Engineer: How does a small helical protein grip a surface that mixes acidic side chains, exposed backbone and greasy patches? Each calls for different chemistry. The target is an HNH endonuclease 5 domain-containing protein from Bacteroidaceae.

Its sequence is: MGYKQYIKEGTCIWCQRNSPRVTFRNEPHIIPESLGGTEIGFDICDDCNRYFGSANKNEPNTNLIFKEMFGAIRAFSCTPTPDTYKNLSSVYFEYRYKTNTIKIKSRFSISVITRQFKRSLYEVFLQKYHYQTGKGLDCKMDNVRNYARWNKGNLRVYYVYNKVILTSTGKDALFLPMSDGAISDIDDYGFFPFWFMGHYFLLEIIPSKAQLADFLYLQKNANQLIIPATGEERLMELTDIRQVDFFMERFGKKHIDVNEKLNR

The starting 80-residue minibinder is: MTVEEIKKEIRKAFKKIYENYLKKGYLPPYELQKQMDKLRFIYKANADKMTEEEKKEIFKNKKEVSREYFKKVAEILDKR

The predicted pose of the binder on its target:
């Protein structure tokens, strides 16, 4: 029997080329399996899948940066041991448990690593969007394709710092299904609220709709409907990957059973 | 819907989210998303009928109600 094919349209959502000019034989994981991902995408050609998993002269490995960042977040959200640190391998980061700090290894630029991390969010976004809706080829996604696949242009990502971060036990609540409301935000406001492992990002998808004045109104008034607000949230443009709370400092790195506390 | 009716829906949504938090010990992401979707669509259904002042009042109320409930969550987390 022939090789398994991961197609529905037969056109790659990234390079927009058709079978047989491109092939669809490699499993395109939307979320890395090591982070608990179970969803296998489709219409992601082998060449584009390999691109996102490769390092180039000026383009560090986008999949690996995503995996290393969230792998560290998971490790530090559970009570870490010395073996936890021994088992963390990182091409791009240096983790300092005693001081709860992260550094970018000296041979890499913070701005380049930050850009590659942002590109990885758009990679996950479009692959999940296509997986769920079948509409990843829509031309409204052209800026996402240019940014994530072709490393062209710039898209804004805002990180939402929030004292109350949703934590789950391990890998079970990694990436929410895209709600009808979150999808409608793309068309209405040009942004997508990306939630992953207790971290919230607002991804600019359609720049023509994401006018600064409308976005500031949205982030102050409408987007708080999506994100739990304690009055402590801060909305920051992501310009340095270290702005992200790798160590989960806000929650003491453990899950708290509220019912046990209320029953005392 | 009137502004006051929308405010009641906002409070109902955050109360339900908080009650789920108390029951489960964490904020279930799916339930949070479901409640926020309800509020998002209520707002969209009424936005064309509202003045700018009414929109500001609704979002101020949402911020106050959200802060009220999630401040309780933050206090529980800080006592650990």
């Amino acid at each position: 029997m022939g090789y398994k094919q991961y197609i529905k349209e037969g056109t790659c959502i990234w390079c927009q080329r058709n079978s047989p000019r491109v092939t669809f034989r490699n499993e395109p994981h939307i979320i890395p399996e090591s982070l608990g991902g179970t969803e296998i995408g489709f219409d992601i050609c082998d060449d584009c899948n390999r691109y996102f998993g490769s390092a180039n002269k000026n383009e560090p490995n986008t999949n690996l940066i995503f995996k290393e960042m969230f792998g560290a977040i998971r490790a530090f959200s559970c009570t870490p041991t010395p073996d936890t640190y021994k088992n963390l391998s990182s091409v791009y980061f240096e983790y300092r448990y005693k001081t709860n700090t992260i550094k970018i290894k000296s041979r890499f630029s913070i701005s380049v690593i930050t850009r590659q991390f942002k590109r990885s969010l758009y990679e996950v976004f479009l692959q999940k969007y296509h997986y769920q809706t079948g509409k990843g080829l829509d031309c409204k996604m052209d800026n996402v394709r240019n940014y994530a696949r072709w490393n062209k242009g710039n898209l804004r990502v805002y990180y939402v710092y929030n004292k109350v971060i949703l934590t789950s036990t391990g890998k079970d609540a990694l990436f929410l299904p895209m709600s009808d409301g979150a999808i409608s935000d793309i068309d209405d406001y040009g942004f997508f609220p990306f939630w992953f492992m207790g971290h919230y990002f607002l991804l600019e998808i359609i720049p023509s709709k994401a006018q600064l004045a409308d976005f500031l109104y949205l982030q102050k008034n409408a987007n708080q409907l999506i994100i739990p607000a304690t009055g402590e949230e801060r909305l920051m443009e992501l310009t340095d990957i270290r702005q992200v709370d790798f160590f989960m400092e806000r929650f003491g790195k453990k899950h708290i059973d509220v019912n046990e506390k209320l029953n005392r | 819907m009137t502004v006051e009716e929308i405010k009641k829906e906002i409070r109902k949504a955050f109360k339900k989210i908080y009650e789920n938090y108390l029951k489960k010990g964490y904020l279930p992401p799916y339930e949070l998303q479901k409640q926020m979707d309800k509020l998002r669509f209520i707002y969209k259904a009424n936005a064309d009928k509202m003045t700018e002042e009414e929109k500001k009042e609704i979002f101020k109320n949402k911020k106050e109600v959200s802060r009220e409930y999630f401040k309780k969550v933050a206090e529980i987390l800080d006592k650990r």

Analyst: All structures and binding effects here are computed, with no experimental measurement behind them. Residues cited with three-digit numbers are the target's, and the rest are the binder's.

Engineer: The first step is K62→L + R80→W. K62, in helix 3, hydrogen-bonds to the Q224 backbone, while terminal R80 grazes R250 and K254. With these swapped in, does the binder hold on any differently?

Analyst: Yes, its predicted hold weakens. No reliable pose emerges, so neither edit can be singled out.

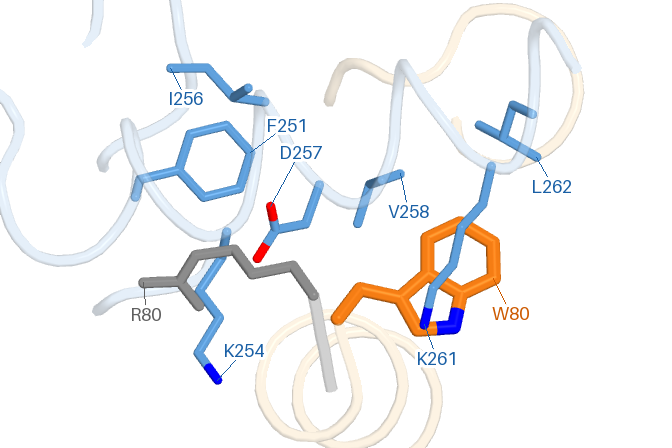
R80→W near target F251, K254 and V258, with the old side chain gray, the new one orange and target residues blue. Dashes in these pictures mark polar contacts in a single prediction; some don't hold up in repeat predictions, and the text doesn't count them.

Engineer: R40, in helix 2, lies against G181 and I226 and forms a salt bridge with D185. After R40→K, does the binder attach better?

Analyst: Yes, it is predicted to, and this becomes the current lead. The pose shifts, and K40 pairs with D185 and D188 while hydrogen-bonding to S184 and the G181 backbone. Lysine's compact charged tip probably fits this acidic helix better.

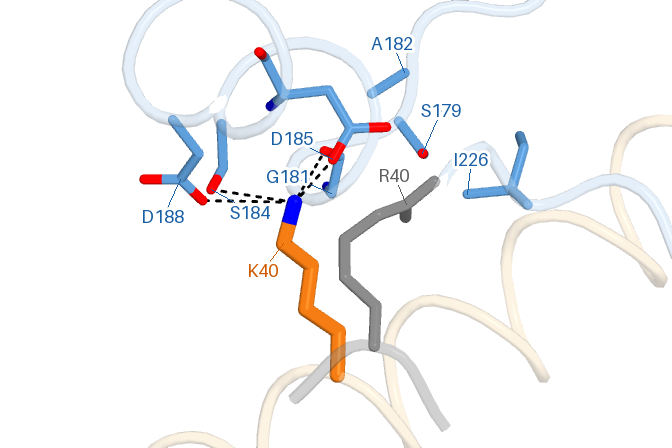
R40→K beside target G181, S184, D185 and D188.

Engineer: Q33, in helix 2, touches P177 and bonds to the S179 backbone. D78, in helix 3, pairs with K163 and K254. Is binding worse or better with Q33→M + D78→E?

Analyst: Neither, as modelled, so the current lead stays. M33 meets P177 and W195, E78 loses the salt bridges, and Y26 loses its bond to D172. New nonpolar contact may offset the polar losses.

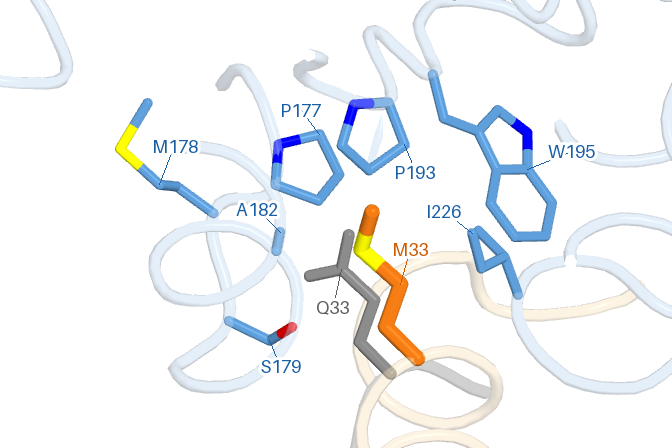
Q33→M near target P177, S179 and W195.

Engineer: D37, in helix 2, hydrogen-bonds to S179 and the backbone of D180 and G181. Does D37→A make a stronger binder or a weaker one?

Analyst: A far weaker one in the prediction, with no dependable pose. Aspartate seems to cap the start of a target helix, accepting hydrogen bonds as alanine's methyl cannot.

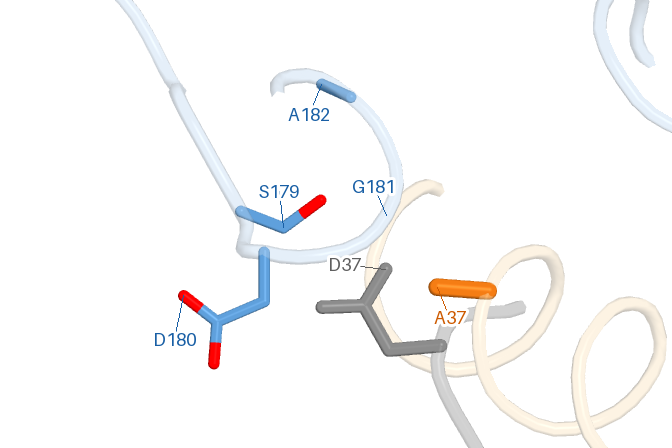
D37→A facing target S179, D180 and G181.

Engineer: Loop residue L27 brushes V164 and T167, and R67 in helix 3 bonds to A229, backbone to backbone. Would binding suffer with L27→R + R67→V?

Analyst: Yes, predicted binding suffers badly, and the placement is uncertain. A charge near V164 or valine's poor fit in helices could be responsible.

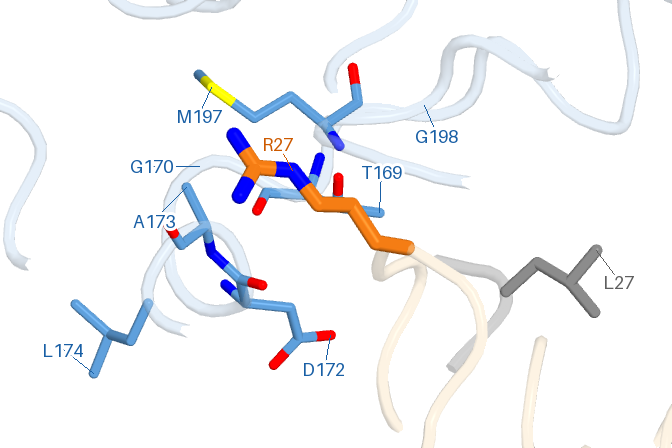
L27→R laid onto the earlier design's pose, near target T169, D172 and L174.

Engineer: In helix 3, F70 rests on V164, P228 and T230, and L77 on T167. Does F70→N + L77→I impair binding?

Analyst: Yes, computed binding is impaired. In a shifted pose, N70 bonds to the I226 backbone and I77 meets V164, while Y26 and S66 lose hydrogen bonds. Asparagine may be a poor substitute for a ring on this largely nonpolar patch.

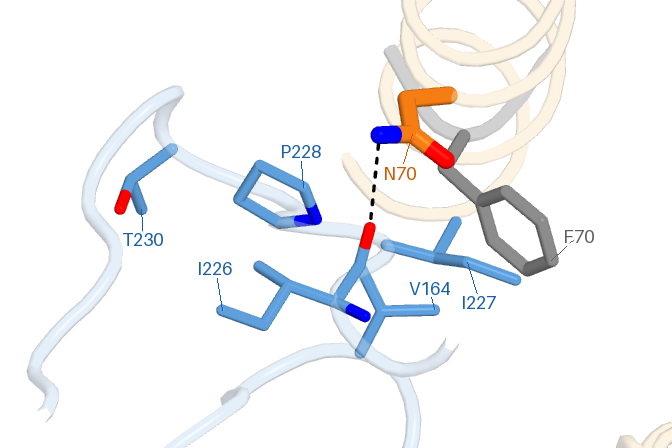
F70→N among target V164, I226, I227 and P228.

Engineer: Loop residue G25 skims V258, N259 and L262, and R80 makes a backbone hydrogen bond with K261. Does swapping in G25→H + R80→Q change the hold?

Analyst: Yes, the modelled hold loosens. Neither new residue keeps a lasting contact, the binder shifts, and S66 loses its bond to A229. The loop may need glycine's flexibility, though that edit isn't isolated.

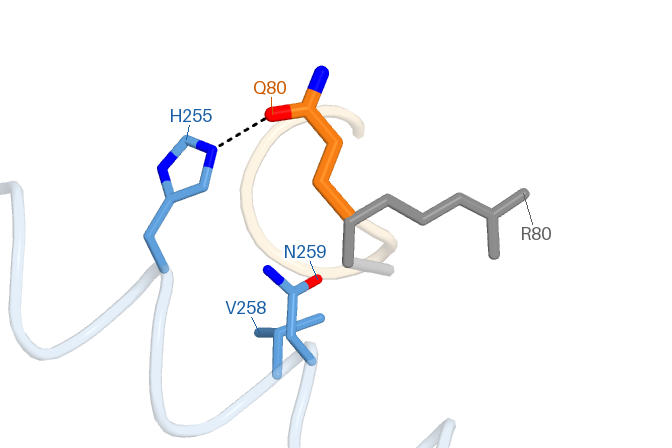
R80→Q, with the old binder laid onto the new pose, near target H255, V258 and N259.

Engineer: In helix 2, L32 touches W195 and P228, and Q33 still meets P177 and S179. After L32→V + Q33→F, is attachment better?

Analyst: Yes, predicted attachment improves, and both edits join the current lead. V32 keeps W195, while F33 nestles among P177, P193, W195 and Y200. Burying a ring among prolines and aromatics plausibly outweighs the lost K40 bridge to D188, though valine may contribute.

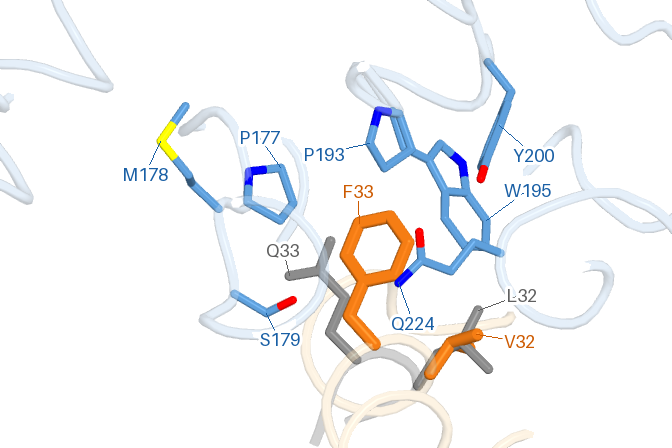
L32→V + Q33→F near target P177, P193, W195 and Y200.

Engineer: L39, in helix 2, has no persistent target contact, and F70 now leans on V164. Is binding worse or better with L39→K + F70→E?

Analyst: Much worse, by prediction, with no trustworthy pose. Glutamate probably resists burial against V164, and lysine might disturb the binder's own packing.

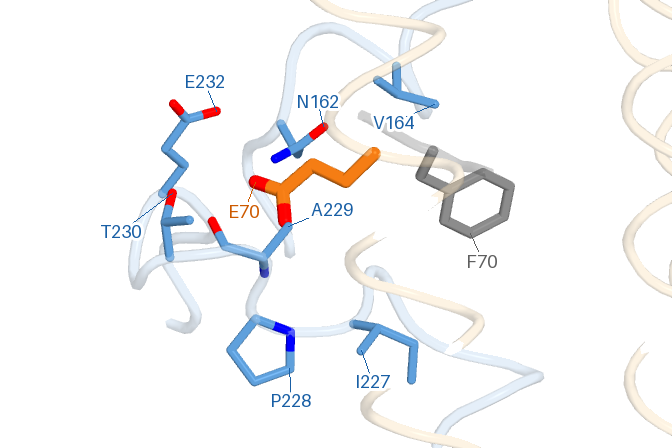
F70→E laid onto the earlier design's pose, near target V164, I227 and P228.

Engineer: D37 still bonds to S179, D180 and G181. K44, farther along helix 2, engages S184 and D188. Is the D37→E + K44→G variant stronger or weaker?

Analyst: Far weaker, as computed, and it finds no settled position. Glutamate keeps the charge but may overshoot the backbone, while glycine removes a salt bridge and tends to loosen helices.

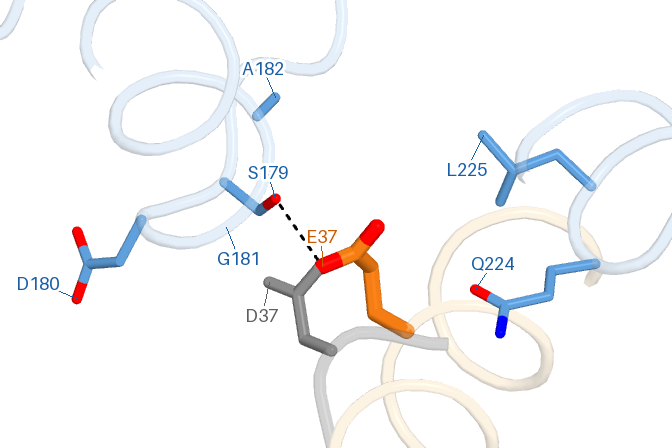
D37→E beside target S179, D180 and G181.

Engineer: Loop residue Y26 lies against D172 and hydrogen-bonds to it. F59, in helix 3, touches Q219 and K220. Would binding suffer with Y26→L + F59→W?

Analyst: Yes, it is expected to suffer greatly. L26 only grazes T167 and T169, and W59 sits against K220 and Q224. Losing tyrosine's contact with D172 is a plausible cause, but tryptophan's bulk could matter too.

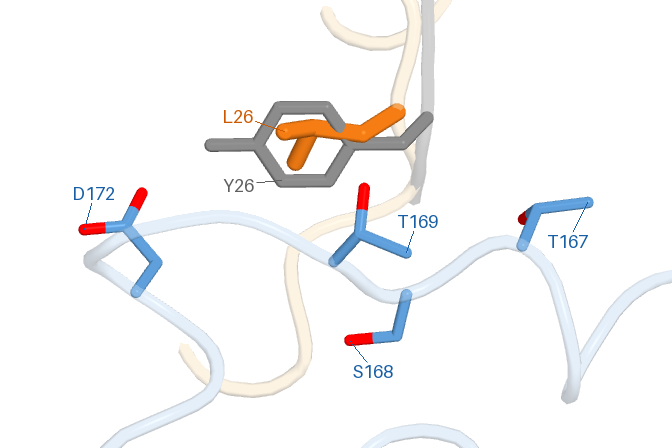
Y26→L near target T167, T169 and D172.

Engineer: In helix 3, K62 now touches N223, and V73 touches V164. Does K62→F + V73→I impair binding?

Analyst: No, predicted binding is about the same, and neither edit is kept. F62 lies on Q224 and L225, and I73 stays on V164. Lysine therefore seems replaceable at binder position 62, at least in this pairing.

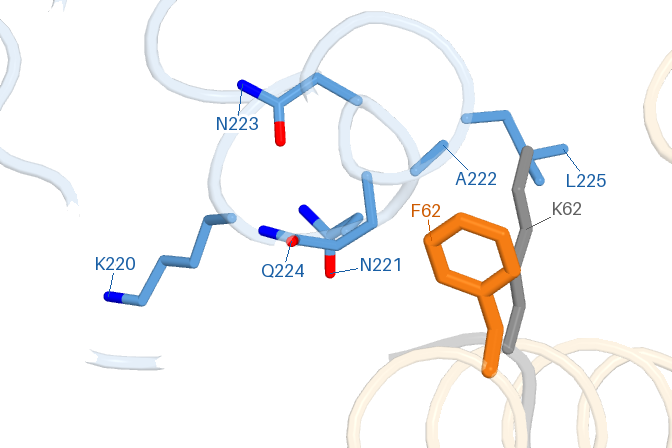
K62→F beside target N223, Q224 and L225.

Engineer: Loop residue P28 scarcely reaches D172, and V73 rests on V164. If we swap in P28→D + V73→I, is the hold any different?

Analyst: Yes, the modelled hold improves, making this the current lead. D28 has no lasting target contact, and I73 remains on V164. Elsewhere, Y30 regains P177, K40 regains D188 and F59 meets Q224. The edited residues' own contacts don't explain the gain, so it may be indirect.

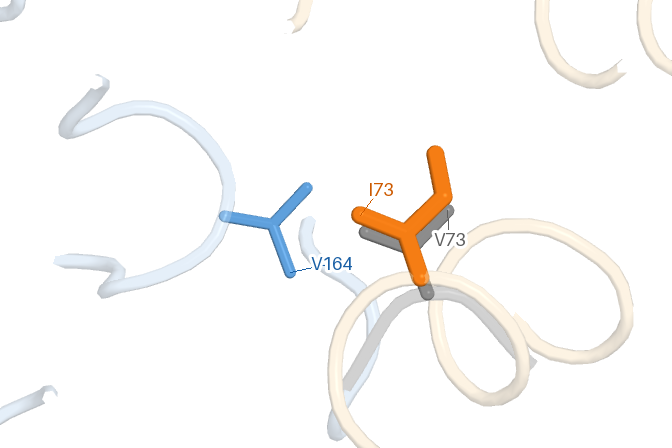
V73→I beside target V164.

Engineer: D37 retains its bonds to S179, D180 and G181, and F70 now spans V164, I227, P228 and A229. After D37→E + F70→I, does the binder attach better?

Analyst: No, it is predicted to attach far less well, with no clear pose. Glutamate may again be too long, and isoleucine may cover less of the patch than a ring does.

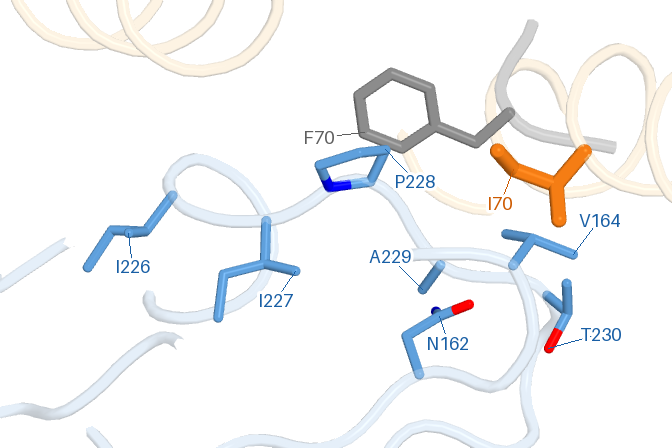
F70→I near target V164, I227, P228 and A229.

Engineer: L27 now rests on V164 and W195, and K63 in helix 3 on N223. Is binding worse or better with L27→F + K63→W?

Analyst: Far worse, as modelled. F27 keeps those partners and adds a backbone bond with S168, while W63 meets Q224. S184 trades K40 for K44, F33 leaves S179, and F59 leaves Q224. Crowding is possible, but the contacts hardly explain so large a drop.

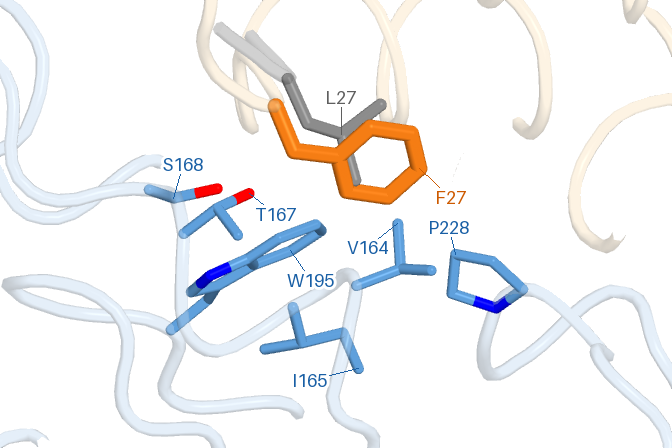
L27→F among target V164, S168 and W195.

Engineer: What about D37→F alone, replacing the aspartate bonded to S179, D180 and G181? Is that a stronger binder or a weaker one?

Analyst: A much weaker one, by prediction. The pose shifts and F37 merely leans on G181. Like the alanine result, this suggests that nonpolar contact cannot replace those hydrogen bonds.

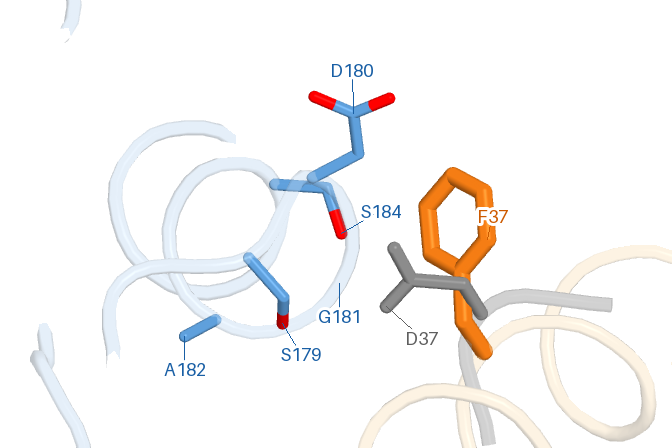
D37→F facing target S179, D180 and G181.

Engineer: Q35, in helix 2, has no regular target partner, and K63 touches N223. Would binding suffer with Q35→E + K63→L?

Analyst: No, computed binding holds steady, and the current lead stays. Neither new residue consistently meets the target, and F59 and K62 slip off Q224. Those packing contacts appear to matter little here.

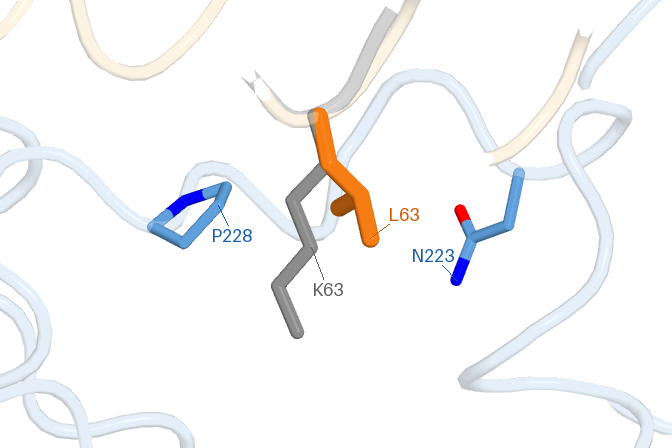
K63→L near target N223 and P228.

Engineer: Which design comes out best overall?

Analyst: The one carrying P28→D + L32→V + Q33→F + R40→K + V73→I. It is predicted to bind far better than the start, with a confidently modelled interface.

Its sequence is: MTVEEIKKEIRKAFKKIYENYLKKGYLDPYEVFKQMDKLKFIYKANADKMTEEEKKEIFKNKKEVSREYFKKIAEILDKR

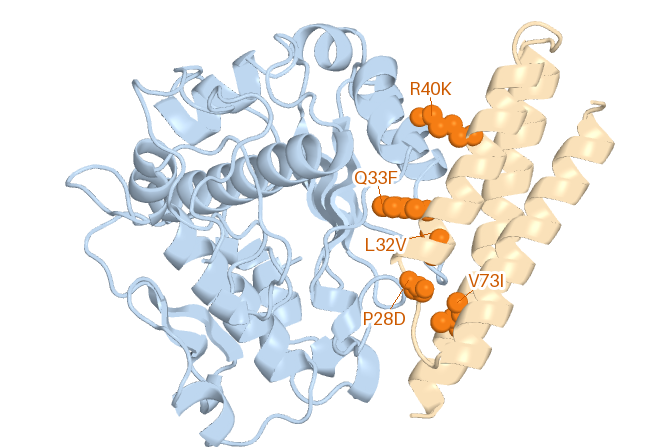
The whole final complex, with the target pale blue, the binder pale orange and side chains that differ from the start as orange spheres.

Engineer: So what does this target want from a binder?

Analyst: On the polar side, the predictions favor aspartate at binder position 37, bonding to S179, D180 and G181, and lysine at 40, facing D185 and D188. Single edits support both choices. Evidence from paired edits is less direct, but favors F33 with V32 around W195, F70 across V164 and the P228 loop, Y26 at D172, and K44 near D188. Moderate-sized nonpolar residues at binder positions 27, 73 and 77 complete the packing around V164.

The predictions argue against a nonpolar residue at 37, and probably against a longer acid there. More tentatively, they disfavor losing the ring at 26 or 70, and adding charge or bulk at 27.